Mutating an antibody Fv against a Stenotrophomonas YdaS/YdaT antitoxin

Target, the YdaS/YdaT antitoxin of a Stenotrophomonas toxin-antitoxin system: MDLLTFISDPERKRRLAALTGSSEGYLWQCATGWRNKKPSHTLARKIHLASIEISRSLECEPLSLSAIRPDIWSAEIA

Starting Fv, heavy chain (HC) and light chain (LC), each numbered sequentially: VH: QVQLQQWGAGLLKPSETLSLTCGVYGESISDYNWSWVRQPPGKRLEWIGEIDDSGDPYYHPSLKSRVTISLDMSKNQFSLNLTSVTAADTAVYFCARLIFTDGPYLDPWGQGTLVTVSS VL: DIQMTQSPSFVSASVGDRVTITCRASQGIRFILAWYQQKPGKAPKLVIYAASKLQSGVPSRFSGSGSGTEFTLTISSLQPEDFATYYCQHLIRRASFGQGTKLEIK

The two are predicted to dock like this:
């Protein structure tokens, strides 16, 4: 599950924006890598935690930290 | 409903500077990103560049040295300057709003301005 | 750069016909594709965004499909106002427009 796939569903996008305090447009820019945009360390953690809450409610796969910022978090150690 | 109206000189000599302005009506320019696109006669649409709501521009690499896109928040307008024009710059020039949600895509567009560079 | 190639370059069709236009990307672009309609002397108008989503105010006879590298625009029953040139577009990092498909009355 990556950020673009996650927010491709309108309800997941709406809830992720609400729970993280970020705009839907900014989340979309991060998801597509527009102008090399990436969520900050703080926002990436908010996205991760919000995705876990959303995944329980909507029965979908959550976003790992390595899926959000692979340059910061490695999936190999986790 | 957002409407874009554009204006500027349409006839230039080689080496002059193309200068176009796009007025934004019905919405604040600070809420979106804004793009310029051109279409040479009989050819495909070509992206020139865009400017974000913070005033940071992004340009096509082939035009980067000659192009400037600017915001004027007080007039709710954005502009295009293209220096040192040649006949290859003859095209219809369009401004457009850049939307990211479920995108990116361009909507709406300005009415277009034919710019002709005479020899 | 990602290149967008449209086919066919021209379609000659009658009112009521079903028309399909194809767009191919030189690299995978997921679903990040828009379709525009342009009439002579006019600015382009958005028809489809995100490969398959219909823009508000566009008739339901227009539909889009595809992902990755292959995309289609379909008009299920052609109307007189649909005769135009259609462009596909991918806009990440640099906008890349297809060369266009001109839809003419037969």
């Amino acid at each position: 599950m990556d950020l673009l796939t996650f927010i491709s569903d309108p309800e997941r996008k709406r809830r992720l924006a609400a729970l993280t305090g970020s705009s839907e447009g900014y989340l979309w820019q991060c998801a597509t890598g527009w102008r090399n945009k990436k969520p900050s360390h703080t926002l990436a953690r908010k996205i991760h935690l919000a995705s876990i809450e959303i995944s329980r409610s909507l029965e979908c796969e959550p976003l790992s930290l390595s899926a959000i910022r692979p340059d910061i978090w490695s999936a190999e150690i986790a | 409903q957002v409407q874009l109206q554009q204006w500027g000189a349409g006839l230039l000599k080689p080496s002059e500077t193309l200068s176009l302005t796009c007025g934004v009506y019905g919405e604040s320019i600070s809420d979106y990103n804004w793009s310029w696109v051109r279409q040479p006669p009989g050819k495909r649409l070509e992206w020139i560049g865009e400017i974000d709501d913070s005033g940071d521009p992004y340009y096509h690499p082939s035009l980067k040295s000659r192009v400037t896109i600017s915001l004027d928040m007080s007039k709710n307008q954005f502009s295009l300057n293209l220096t040192s024009v040649t006949a290859a710059d003859t095209a219809v020039y369009f401004c457009a709003r850049l939307i990211f949600t479920d995108g990116p895509y361009l909507d709406p567009w300005g009415q277009g301005t034919l710019v002709t560079v005479s020899s | 750069d990602i290149q967008m190639t449209q086919s066919p370059s021209f379609v000659s069709a009658s009112v009521g016909d079903r028309v399909t236009i194809t767009c191919r990307a030189s690299q995978g672009i997921r679903f990040i594709l828009a379709w525009y309609q342009q009439k002579p002397g006019k600015a382009p108008k958005l028809v489809i965004y995100a490969a398959s989503k219909l823009q508000s105010g566009v008739p339901s006879r227009f539909s889009g499909s595809g992902s990755g590298t292959e995309f289609t625009l379909t008009i299920s029953s052609l109307q007189p106002e649909d005769f135009a040139t259609y462009y596909c577009q991918h806009l990440i990092r640099r906008a890349s427009f297809g060369q266009g498909t001109k839809l003419e009355i037969k």

Nothing here is measured: all structures and binding effects are computational predictions.

If LC I32P+L91G is engineered into the starting binder, the target is predicted to find it a looser partner. LC Ile32 lies against target Leu4 and LC Leu91 against target Trp34. Proline keeps no lasting contact at 32, and glycine at 91 only grazes the tryptophan. Either loss of nonpolar surface could explain the drop, and the starting design stays.

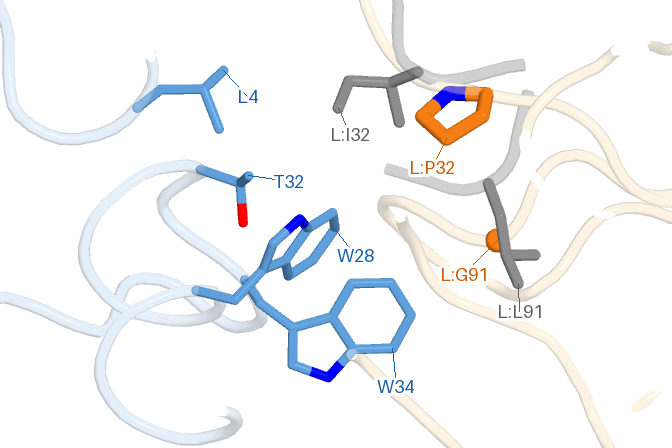
LC I32P+L91G with target Leu4, Trp28, Thr32 and Trp34; old side chains are gray, new ones orange and target residues blue. Dashes in these pictures mark polar contacts in a single prediction; only those that persist from model to model count as bonds in the text.

Adding LC R30E+R93H should make binding weaker. LC Arg30 forms a salt bridge with target Asp2, rests on Leu4 and hydrogen-bonds to Thr5. Glutamate does none of this, and neighboring LC Phe31 loses its contacts too. LC His93 keeps the backbone hydrogen bond to target Arg35, so suspicion falls on the new negative charge at 30, a poor match for an aspartate.

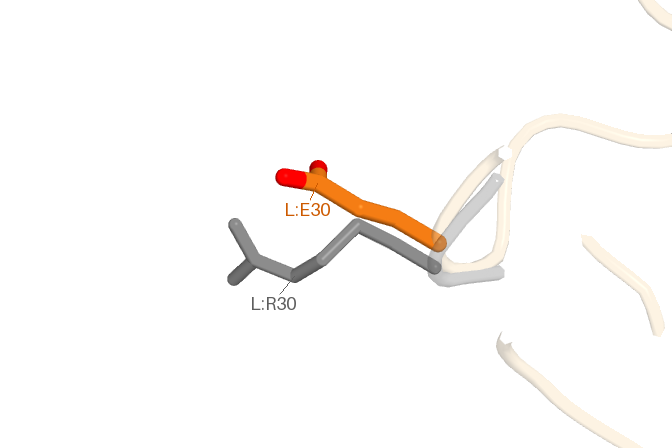
LC R30E, with the old binder laid onto the new pose and no target residue near enough to draw.

Applied to the starting design, LC F31L is predicted to disfavor binding. The CDR-L1 phenylalanine spans target Leu4, Ser8 and Trp28, whereas leucine holds none of them steadily. LC Arg30 and LC Ile32 on either side also lose contacts. Hydrophobicity alone seems insufficient here, and the reach and flat face of the ring probably matter.

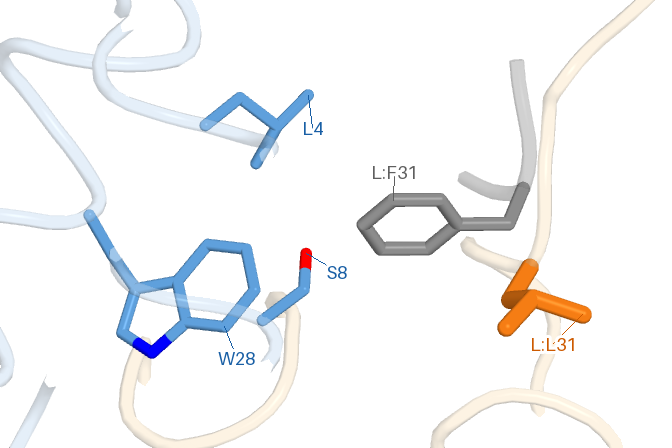
LC F31L with target Leu4, Ser8 and Trp28.

The binder bearing HC L98Y+F100Y is predicted to stick to the target far worse than the starting design. In CDR-H3, HC Leu98 and HC Phe100 both touch target Trp34, and the phenylalanine also meets target Gln29 and makes a backbone hydrogen bond to Trp28. The candidate cannot be placed reliably on the target, so its contacts offer no explanation. Extra bulk and two hydroxyls may be too much for this nonpolar site.

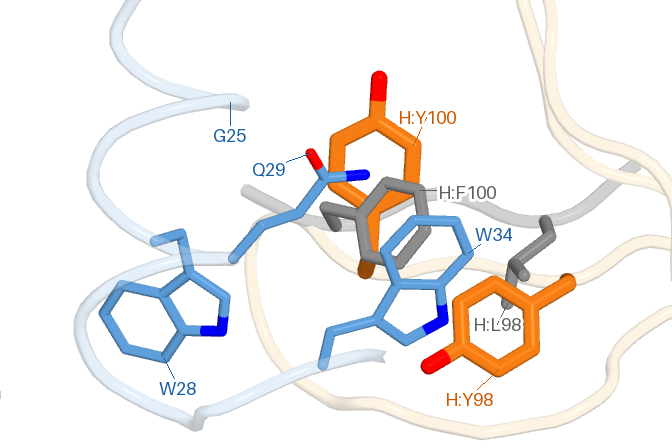
HC L98Y+F100Y with target Gly25, Trp28, Gln29 and Trp34.

Note on LC L91F: predicted binding goes up. This CDR-L3 position contacts target Trp34 both before and after, so the gain involves no new partner. An aromatic ring plausibly covers the indole more fully than leucine does. The mutation is kept, and this candidate becomes the best design so far.

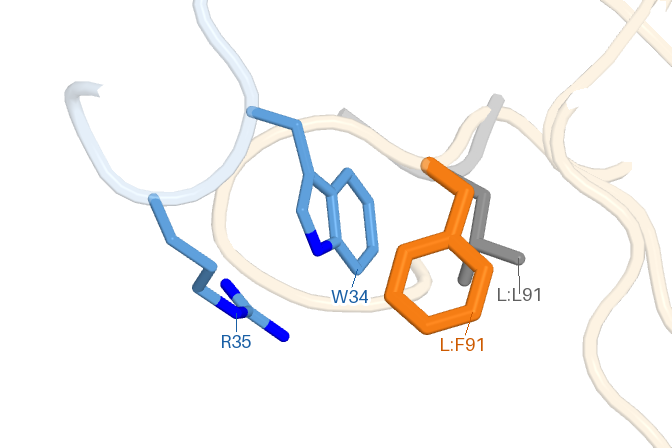
LC L91F with target Trp34 and Arg35.

If HC D102E is engineered into this binder, the target is expected to find it a looser partner. HC Asp102 makes a salt bridge with target Lys13, while glutamate only brushes Lys13 and Trp28. HC Thr101, Gly103 and Pro104 lose contacts as well, despite gains in CDR-H2. The charge is unchanged, which suggests that the extra methylene unsettles the fit of CDR-H3. The aspartate stays.

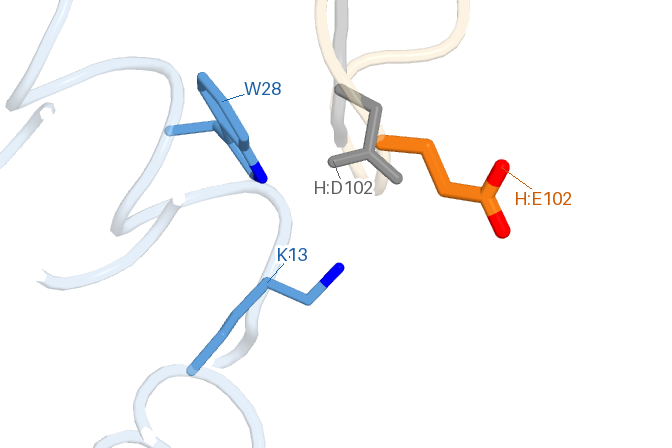
HC D102E with target Lys13 and Trp28.

Adding HC G103P + LC R94N should make binding tighter. HC Gly103 offers target Trp28 a backbone hydrogen bond; proline instead lays its ring against the tryptophan and may stiffen the loop. LC Asn94 just reaches target Trp34, where the arginine had no regular partner. Some other CDR-H3 contacts go, but framework HC Trp47 now meets target Trp34, and HC Asp56 engages target Arg35 through a salt bridge and a backbone hydrogen bond. The pair is carried forward, with the credit undivided.

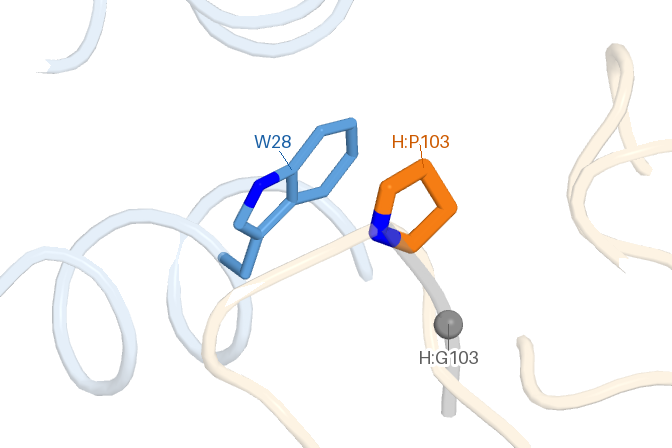
HC G103P with target Trp28.

Applied to the best design so far, HC Y58V + LC F31W is predicted to disfavor binding strongly. HC Tyr58 in CDR-H2 covers target Trp34 and Arg35, and valine keeps only the arginine. LC Trp31 retains target Leu4 and Ser8 but loses Trp28, so a larger ring buys less contact. The HC Asp56 salt bridge also disappears. The two mutations cannot be judged separately, and neither is kept.

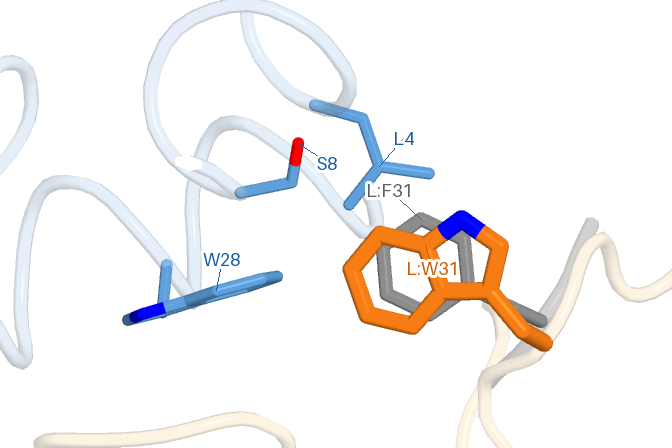
LC F31W with target Leu4, Ser8 and Trp28.

The binder bearing HC Y58D+P103G is expected to stick about as well as the best design so far. HC Asp58 lies against target Arg35 without forming a salt bridge and gives up Trp34. HC Gly103 has little hold on target Trp28, but HC Thr101 gains a backbone hydrogen bond to it and a contact with Glu24. Gains and losses may cancel, and the pair is not carried forward.

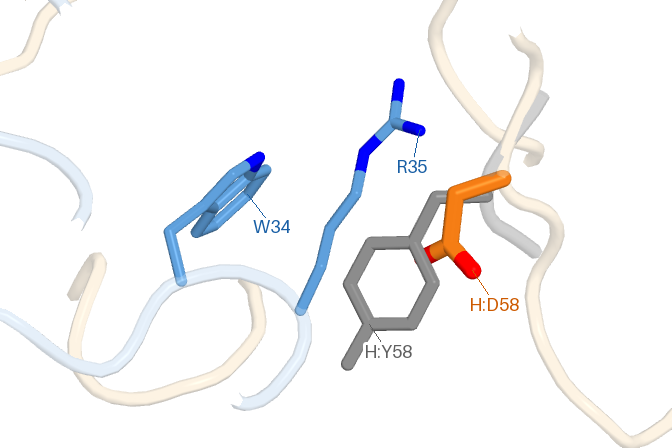
HC Y58D with target Trp34 and Arg35.

Note on HC P103R: predicted binding goes down sharply. Arginine still contacts target Trp28, as proline does, and adds a hydrogen bond to the backbone of target Ser8. Meanwhile LC Phe31 loses that serine and HC Tyr58 loses target Trp34. These changes hardly account for so large a drop. A long, flexible, charged side chain may fit poorly where a compact ring sat.

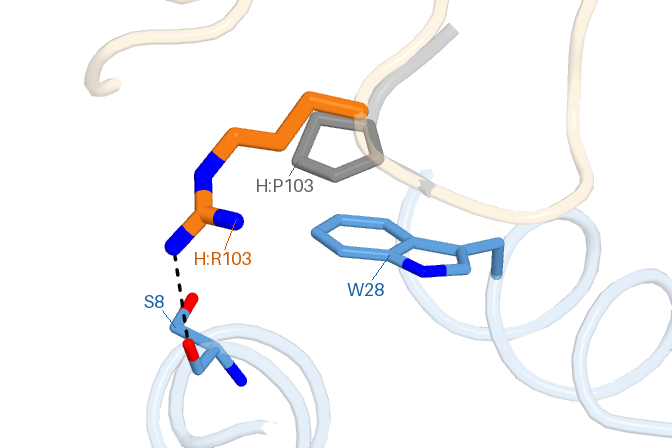
HC P103R with target Ser8 and Trp28.

If HC T101N + LC F91I is engineered into this binder, the target is predicted to find it a much looser partner. HC Asn101 keeps the backbone hydrogen bond to target Lys13 and adds one to Trp28. LC Ile91, however, scarcely reaches target Trp34, HC Trp47 leaves that residue too, and the HC Asp56 salt bridge breaks. Since phenylalanine at LC 91 helped on its own, its removal is the likelier cause.

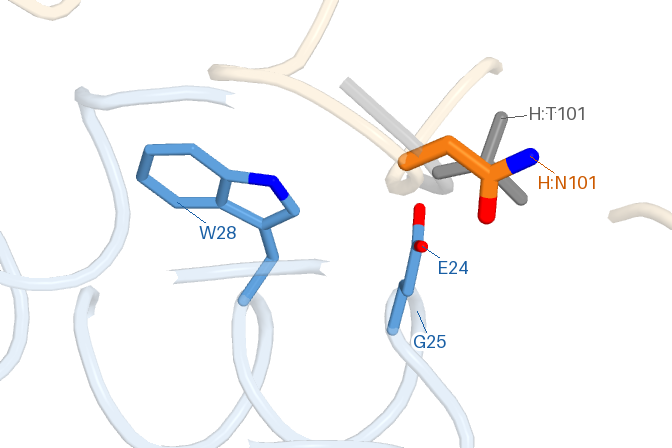
HC T101N with target Glu24, Gly25 and Trp28.

Adding HC Y58G+D102R should make binding tighter. HC Gly58 gives up target Trp34 and hardly touches Arg35. HC Arg102 loses the salt bridge to target Lys13 and only skims Lys13 and Trp28. The gain appears elsewhere, as HC Asp52 forms salt bridges with both target Arg35 and Lys37. Removing the tyrosine may let this basic loop settle closer to the acidic CDR-H2, though neither mutation is tested alone. This candidate is now the best design so far.

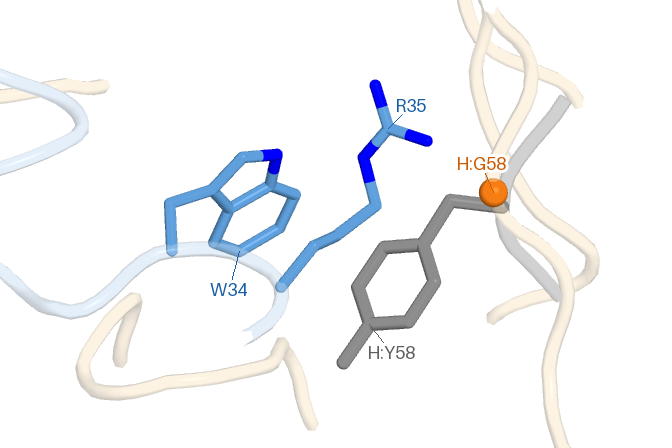
HC Y58G with target Trp34 and Arg35.

Applied to that design, LC I32V+F91W is predicted to disfavor binding. LC Ile32 reaches target Leu4, Trp28 and Thr32, but valine, one carbon shorter, keeps only Thr32. LC Trp91 still contacts target Trp34, yet HC Leu98 loses it, and HC Asp52 loses target Arg35. One side chain may be too small and the other too large, and both are dropped.

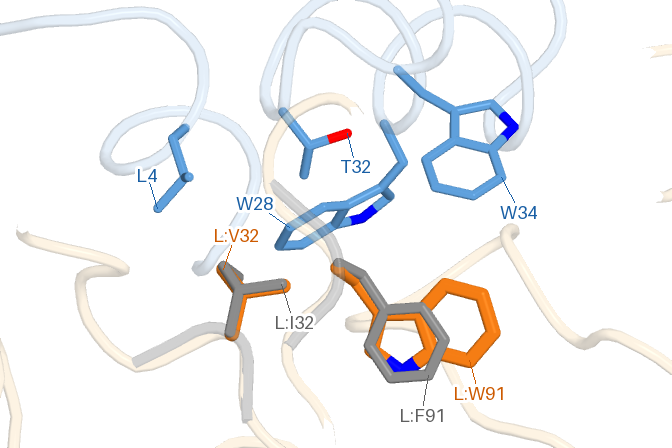
LC I32V+F91W with target Leu4, Trp28, Thr32 and Trp34.

The binder bearing HC D52G+L98V is expected to stick worse than the best design so far. Glycine at 52 removes the salt bridges to target Arg35 and Lys37, and valine at 98 falls short of target Trp34. HC Phe100 also slips off target Trp28. Charge pairing and nonpolar contact are lost together, so either could be responsible.

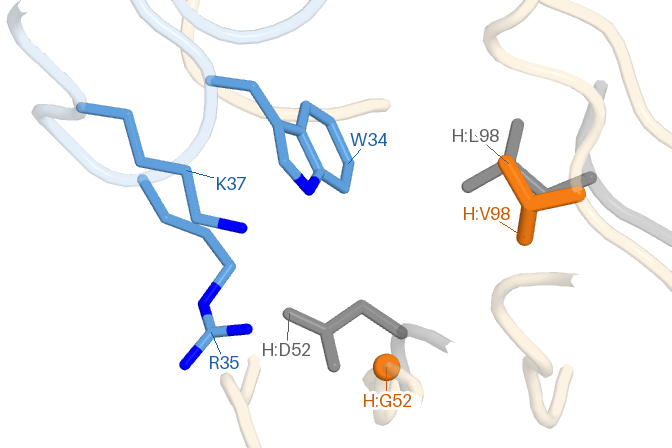
HC D52G+L98V with target Trp34, Arg35 and Lys37.

Note on HC F100Y + LC R30L: predicted binding goes down sharply. HC Tyr100 keeps the phenylalanine's contacts with target Trp28, Gln29 and Trp34 and adds a hydrogen bond to Thr32. LC Leu30 keeps target Leu4 but cannot supply the salt bridge to Asp2 or the hydrogen bond to Thr5. Losing the arginine is the visible cost, although both candidates with HC Tyr100 fare badly, so the hydroxyl may contribute.

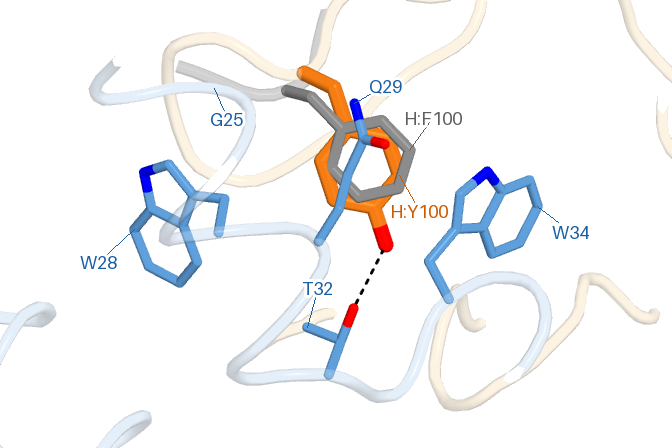
HC F100Y with target Gly25, Trp28, Gln29, Thr32 and Trp34.

If HC P103G is engineered into this binder, the target is predicted to find it a looser partner. Glycine again leaves target Trp28 largely uncovered at this position, and HC Thr101 again picks up target Glu24 and Trp28. This time LC Ile32 also loses the tryptophan, and HC Asp52 loses target Arg35. Made alone, the reversal supports keeping proline here; in the earlier neutral pairing, HC Y58D or the different background may have masked the cost.

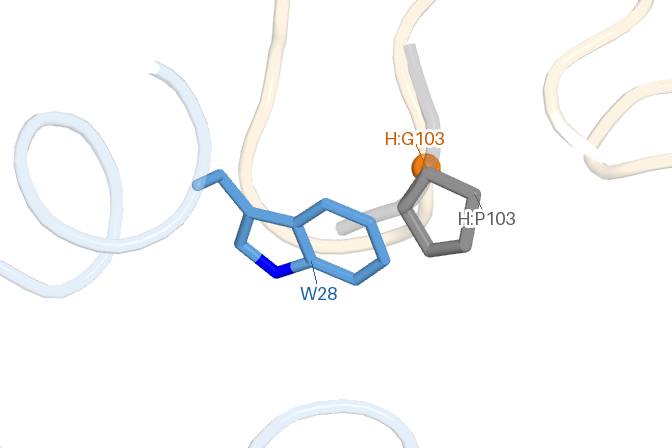
HC P103G with target Trp28.

Adding HC N33R + LC I92F should make binding weaker. HC Asn33 in CDR-H1 sits lightly by target Gln29, whereas arginine brings positive charge close to target Arg35 and Lys37. Both HC Asp52 salt bridges vanish, along with the backbone hydrogen bond from HC Asp56. LC Phe92 keeps target Thr32 and adds Leu4, but repulsion at the basic loop probably outweighs that. Neither mutation is kept.

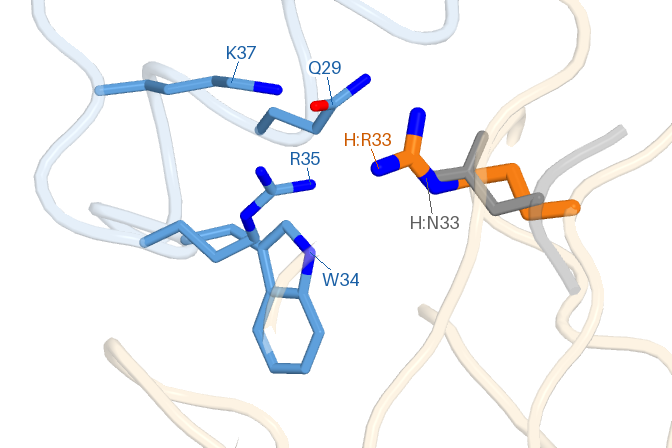
HC N33R with target Gln29, Trp34, Arg35 and Lys37.

The best design overall carries HC Y58G+D102R+G103P and LC L91F+R94N. Its interface is modelled with confidence, and it is predicted to bind far better than the starting design.

Final sequence: VH: QVQLQQWGAGLLKPSETLSLTCGVYGESISDYNWSWVRQPPGKRLEWIGEIDDSGDPGYHPSLKSRVTISLDMSKNQFSLNLTSVTAADTAVYFCARLIFTRPPYLDPWGQGTLVTVSS VL: DIQMTQSPSFVSASVGDRVTITCRASQGIRFILAWYQQKPGKAPKLVIYAASKLQSGVPSRFSGSGSGTEFTLTISSLQPEDFATYYCQHFIRNASFGQGTKLEIK

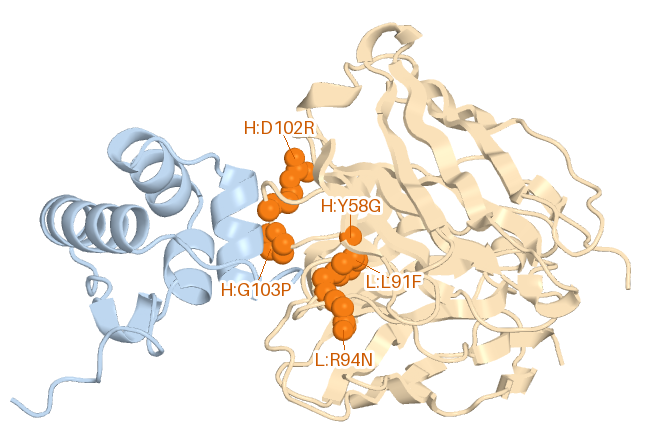
The final complex, with the target pale blue, the binder pale orange and side chains that differ from the start as orange spheres.

The predictions favor a binder that surrounds the target's two tryptophans with well-fitted nonpolar side chains. Target Trp34 is held by HC Trp47, Glu50, Leu98 and Phe100 and by LC Phe91 and Ala95. Phenylalanine is the best residue tried at LC 91, and candidates with smaller or larger replacements at HC 98 fare worse. Target Trp28 and Leu4 are best served by LC Phe31 and Ile32, with HC Phe100 and the compact HC Pro103 adding cover over Trp28.

The predictions also favor opposite charges at two sites. Target Arg35 and Lys37 want acidic CDR-H2 partners, HC Glu50, Asp52 and Asp56, while target Asp2 and Thr5 want LC Arg30. Tyrosine at HC 58 and the salt bridge to target Lys13 prove dispensable when replaced together. The changes to avoid are leucine at LC 31, arginine or a lone return to glycine at HC 103, and glutamate for aspartate at HC 102. On the evidence of paired mutations, so are positive charge at HC 33, loss of LC Arg30 and tyrosine at HC 100. An added hydrogen bond does not by itself signal tighter predicted binding when the surrounding contacts give way.